The target is a metal-sensitive transcriptional regulator from Desulfovibrionaceae.

Target sequence: MKKNASKNSVGDEVRGSSSQHYDPRAGQTQRGGDGAAQDEAPKLDDLQKDVLSRLKRIEGQVRGIQGMVRQGKECEDILIQVKAVSSALKSTTRQVLRRYVRTCHTRAVNAETEEEAAAQLEKTVKILTDFLDK

Starting minibinder: SDDELDEIVELLRGGDIEDALEVAERIVEDDPDSPAARFIRRVLTMVQRGELSESVLEFLWEVMIEDFPDDDEEEREALHRIKEALLDYLASQ

Predicted structure:
Amino acid sequence: MKKNASKNSVGDEVRGSSSQHYDPRAGQTQRGGDGAAQDEAPKLDDLQKDVLSRLKRIEGQVRGIQGMVRQGKECEDILIQVKAVSSALKSTTRQVLRRYVRTCHTRAVNAETEEEAAAQLEKTVKILTDFLDK
Amino acid sequence: SDDELDEIVELLRGGDIEDALEVAERIVEDDPDSPAARFIRRVLTMVQRGELSESVLEFLWEVMIEDFPDDDEEEREALHRIKEALLDYLASQ
């Protein structure tokens, strides 16, 4: 088993040192499955679809809060809805982190060396620390 | 083996992180290709070095258990007990 080159074994679209890894297609989007050029959006996995669905609902909730403000609703009523949005964002963040952990786990399992596998775990722990403890 | 995983649990509950890591090293030596064994050793190493918080350990472990489809049921249960013992160990530090 060779080194885990992130181009073809995982659908990671990140480029460069932060977001420039490449522009591959590990699975097609449903919208772009009719043989269009490789400029199509990458195929979304179930966790990405779940995150987008959650964000769409949150967008609607925020618009509802805007309406409450315009109507002069009571502060307590508005804050209850703000709290609901905050909780939904926290839950959505956990799903983003879930996908990140699964991606890093897959790379560690497929790693060619113990050093590479340990590095994947260390990256994962750093990200989780930044988002769960800070 | 399940017996060795249970030994890790008991050592962690006794506060013996160094001894638990020695057992994990033996498990890796006996089954070098086991992803679970390698993961346990790496996590125990990080815990020994003080590099994992309870929240990070809990999240990491739960996601990694969910990514082990159709594994041996006894192994899954043993892995869960190890996670709980690790959380208790961290809380006692």

Every structure and outcome here is a computed prediction, and none rests on a binding measurement.

## Step 1: P35E

Problem: Binder P35, in helix 3, has no steady contact with the target. What does P35E do?

Solution: It is predicted to boost binding, and this design becomes the current lead. E35 only grazes target V109, but the binder shifts and its R38 gains a salt bridge to target E114. The benefit may come from that repositioning.

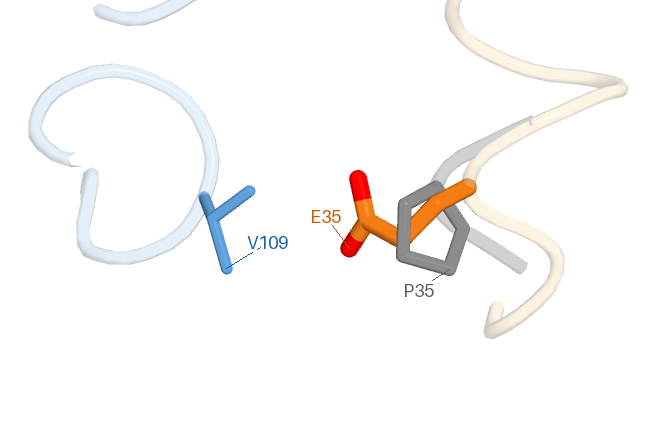
P35E near target V109, with the old side chain gray, the new one orange and target residues blue. Throughout, dashed lines are the polar contacts of just the one model drawn; the discussion ignores those that don't recur across predictions.

## Step 2: E51K+L60F

Problem: Binder E51, in a loop, lies near the like-charged target E122, while L60 in helix 4 rests against target L121. How does E51K+L60F fare?

Solution: Computed binding goes down, so both changes are dropped. K51 forms a salt bridge with E122, and F60 reaches target V101, L121, T124 and L128. These contacts look favorable, and this step alone cannot say which change costs more.

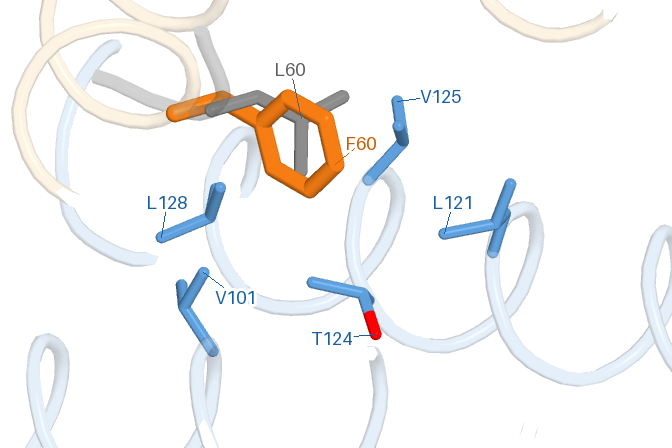
L60F among target V101, L121, T124, V125 and L128.

## Step 3: V56K

Problem: Binder V56, in helix 4, nestles against target V125, L128 and T129. What follows from V56K?

Solution: The predicted effect is strongly negative, and valine stays. K56 still meets L128 and hydrogen-bonds to T129, but loses V125, and binder S53 loses its hydrogen bond to target D133. A long, charged side chain probably suits this largely nonpolar patch poorly.

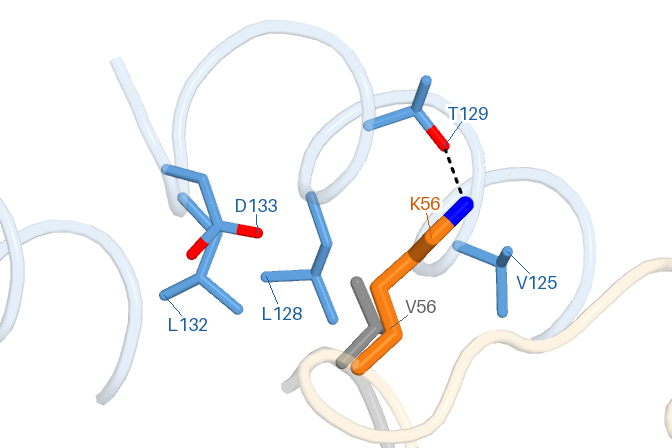
V56K beside target V125, L128, T129, L132 and D133.

## Step 4: E51Q

Problem: Binder E51 still sits near the negative charge of target E122. Does the neutral substitution E51Q matter?

Solution: Computed binding is about the same, and the current lead stands. Q51 merely brushes target E122 and V125. The apparent repulsion seems to cost little, perhaps because water screens it.

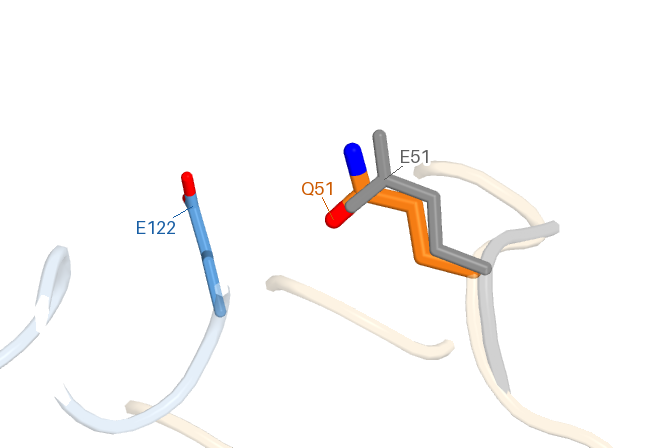
E51Q near target E122.

## Step 5: R42K

Problem: Binder R42, in helix 3, forms a salt bridge with target E114 and leans on target L121. What happens with R42K?

Solution: The change is predicted to diminish binding and is discarded. K42 keeps L121 but loses the bridge, and binder R38 and R41 lose contacts with E114 too. Arginine's longer reach and broad charged tip likely help hold this cluster together.

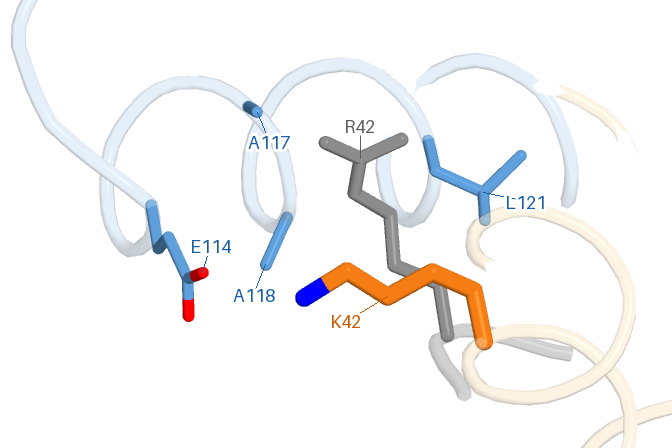
R42K with target E114, A117, A118 and L121.

## Step 6: L60F

Problem: Binder L60 touches target L121. What does L60F do on its own?

Solution: Computed binding goes down, so leucine remains. F60 again meets target V101, L121, T124 and L128, but binder V56 loses target V125 and binder M46 loses target E122. The ring may be too bulky for its neighbors to settle. This change could also account for the result of step 2.

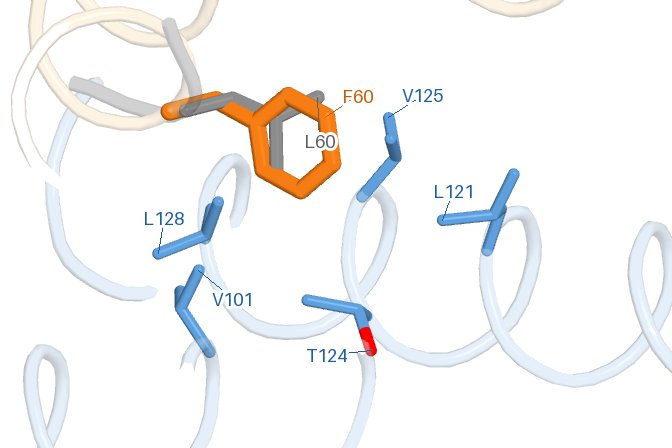
L60F alone, beside target V101, L121, T124, V125 and L128.

## Step 7: E35D+R49I

Problem: In binder helix 3, E35 grazes target V109 and R49 forms a salt bridge with target E122. What is the effect of E35D+R49I?

Solution: The predicted effect is negative, and neither change is kept. The binder shifts, D35 touches target K2, I49 has no steady partner, and binder R38 loses its bridge to target E114. The lost salt bridges are a plausible cause, though the two changes cannot be separated.

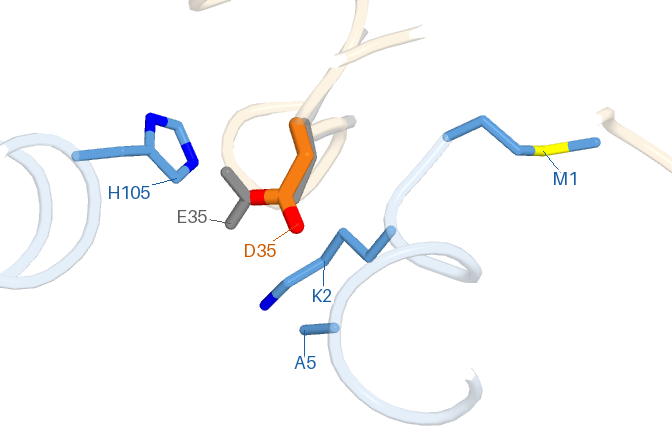
E35D near target M1, K2, A5 and H105, with the old binder laid onto the new pose.

## Step 8: M46L

Problem: Binder M46, in helix 3, lies against target L121, E122 and V125. How does M46L fare?

Solution: Computed binding goes up, making this the current lead. L46 concentrates on the nonpolar L121 and V125, and binder F68 gains contact with target H105, although binder E62 loses a bridge to target R98. Leucine, shorter and less flexible, may fit this patch more neatly.

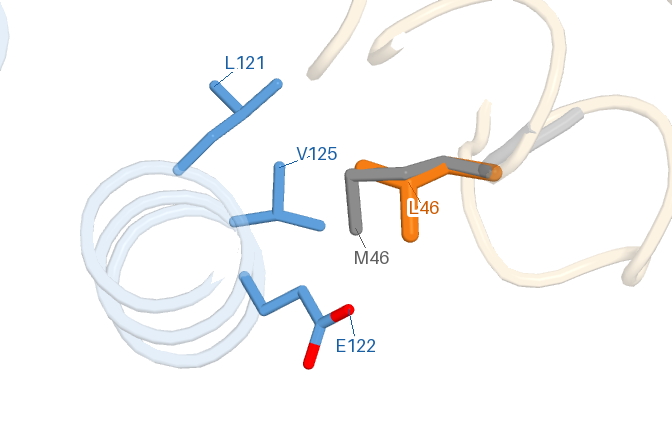
M46L against target L121, E122 and V125.

## Step 9: D67W

Problem: Binder D67, in helix 4, forms salt bridges with target R98 and R102. What comes of D67W?

Solution: It is predicted to diminish binding and is set aside. W67 lies against R102 without either bridge, and neighboring binder F68 loses target R102 and H105. The large ring may crowd this polar site while offering little in return.

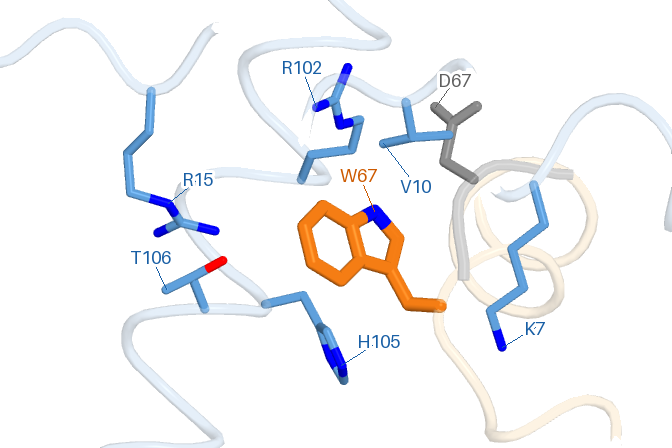
D67W near target R102, H105 and T106, with the old binder laid onto the new pose.

## Step 10: R49Y

Problem: Binder R49 pairs with the negative charge of target E122. What does R49Y do?

Solution: Computed binding goes down, and arginine stays. Y49 finds no steady contact, the binder shifts, and its D67 loses the bridge to target R98. Together with step 7, this suggests that the R49 salt bridge helps position the binder.

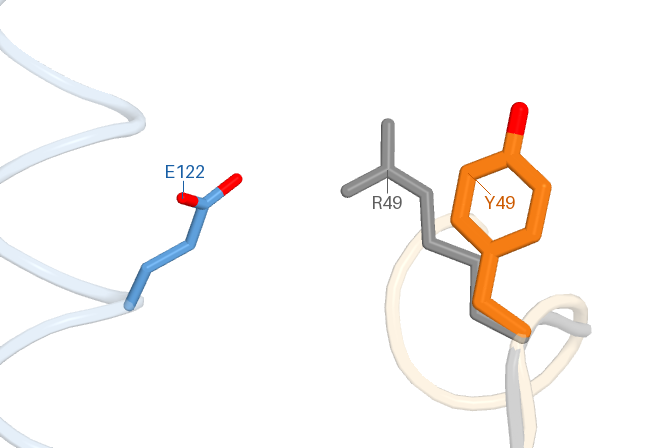
R49Y near target E122.

## Step 11: R38K+D67Q

Problem: Binder R38, in helix 3, forms a salt bridge with target E114, and binder D67 does so with target R98 and R102. How does R38K+D67Q turn out?

Solution: The predicted effect is positive, and both changes enter the current lead. K38 scarcely reaches E114, while Q67 rests against target R102 and H105. Binder L60 gains target L128, and binder M64 regains target V101. Better nonpolar packing may outweigh the lost bridges, but neither change can be credited alone.

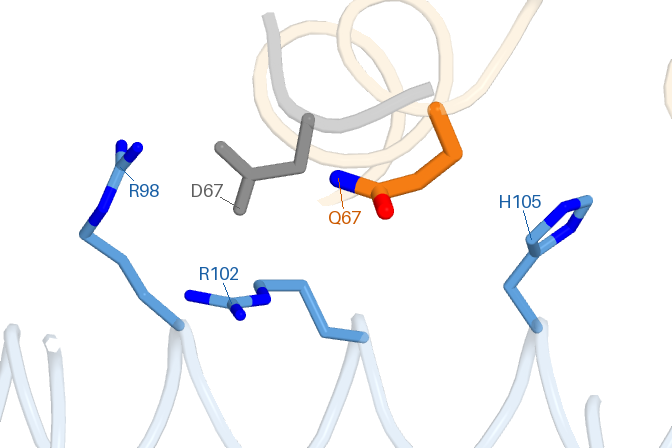
D67Q beside target R98, R102 and H105.

## Step 12: E25R

Problem: Binder E25, in helix 2, makes no steady target contact. Does reversing its charge with E25R matter?

Solution: Predicted binding is essentially unchanged, and the change is not kept. R25 has no steady contact either, so the position is probably too remote to matter.

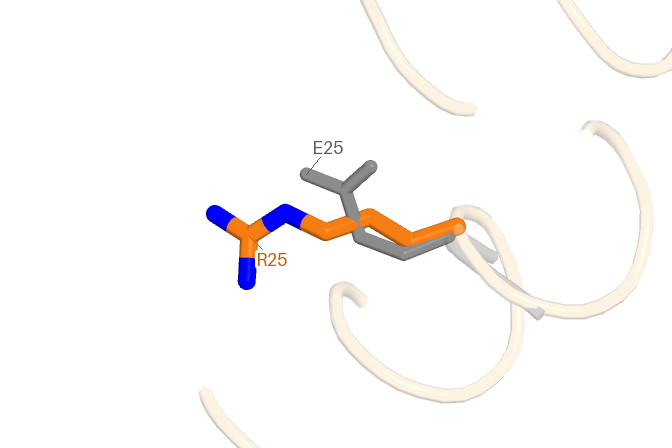
E25R, with no target residue close enough to draw.

## Step 13: V56L+L60K

Problem: Binder V56 now touches target L128, T129 and L132, and binder L60 touches target V101, L121 and L128. What happens with V56L+L60K?

Solution: Computed binding goes down sharply, and both changes are rejected. The binder cannot be placed reliably, so its new contacts are unknown. Burying lysine's charge among nonpolar residues is a likely problem, though the larger leucine at 56 may contribute.

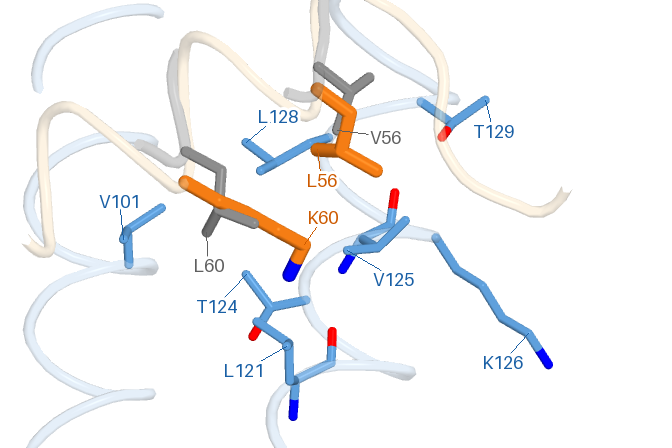
V56L+L60K near target V101, L121, V125, L128 and T129, with the variant laid onto the earlier design's pose.

## Step 14: S53K

Problem: Binder S53, in the loop before helix 4, hydrogen-bonds to target D133. What is the effect of S53K?

Solution: The change is predicted to boost binding and joins the current lead. K53 gives up the hydrogen bond and sits near the like-charged target K134. These contacts do not explain the improvement.

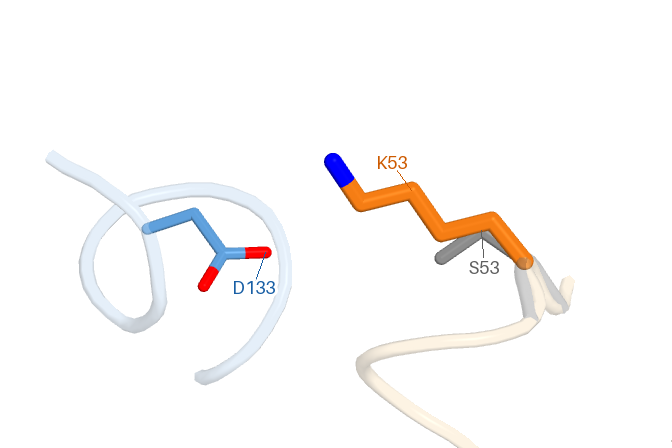
S53K near target D133.

## Step 15: F68T

Problem: Binder F68, in the loop after helix 4, rests on target H105. How does F68T fare?

Solution: The predicted effect is negative, so phenylalanine stays. T68 has no steady contact, binder E35 loses H105, and binder Q67 loses target R102. Threonine is probably too small to replace the ring against the histidine.

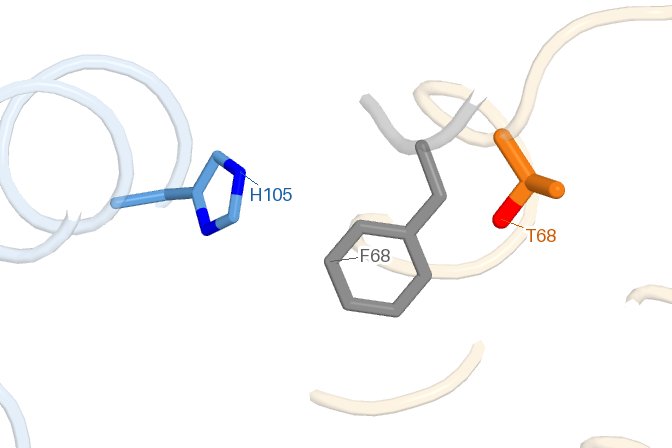
F68T beside target H105.

## Step 16: L60V

Problem: Binder L60 sits among target V101, L121 and L128. What does L60V do?

Solution: Computed binding goes down, and leucine is retained. V60 reaches only V101, and binder R42 also loses L121. With valine apparently too short and phenylalanine too bulky, leucine seems to match the space.

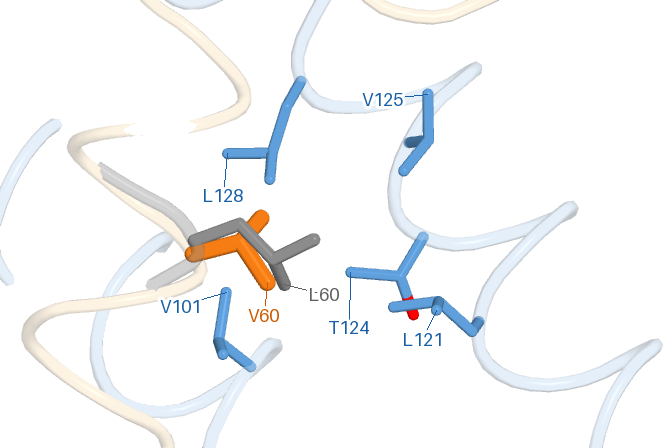
L60V among target V101, L121, T124, V125 and L128.

## What the target wants

The best design comes from step 14 and carries P35E+R38K+M46L+S53K+D67Q. It is predicted to bind far better than the starting design, with a confidently modelled interface.

Final sequence: SDDELDEIVELLRGGDIEDALEVAERIVEDDPDSEAAKFIRRVLTLVQRGELKESVLEFLWEVMIEQFPDDDEEEREALHRIKEALLDYLASQ

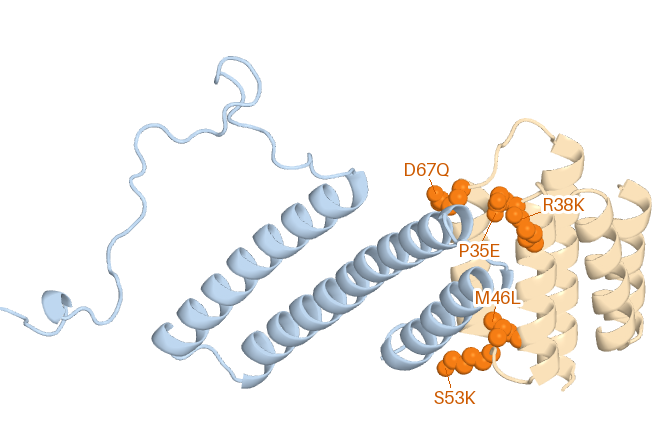
The final complex, with the target pale blue, the binder pale orange and side chains that differ from the start as orange spheres.

The predictions favor a close nonpolar fit to target V101, L121, V125 and L128. On the binder, that means leucine at 46 and 60 and valine at 56. Binder F59, V63 and M64 also cover target V101, though none of them is varied here.

Around this core, the predictions favor binder R42 pairing with target E114, R49 retained near target E122, and an aromatic ring at 68 against target H105. Binder E35 and K53 are also favored, for less clear reasons, and K38 and Q67 are supported only as a pair.

The predictions argue against putting charge into the nonpolar patch, enlarging or shrinking binder L60, and placing tryptophan at binder position 67. Extra contacts or salt bridges are no guarantee of better predicted binding, so judge each side chain by how it and its neighbors fit together.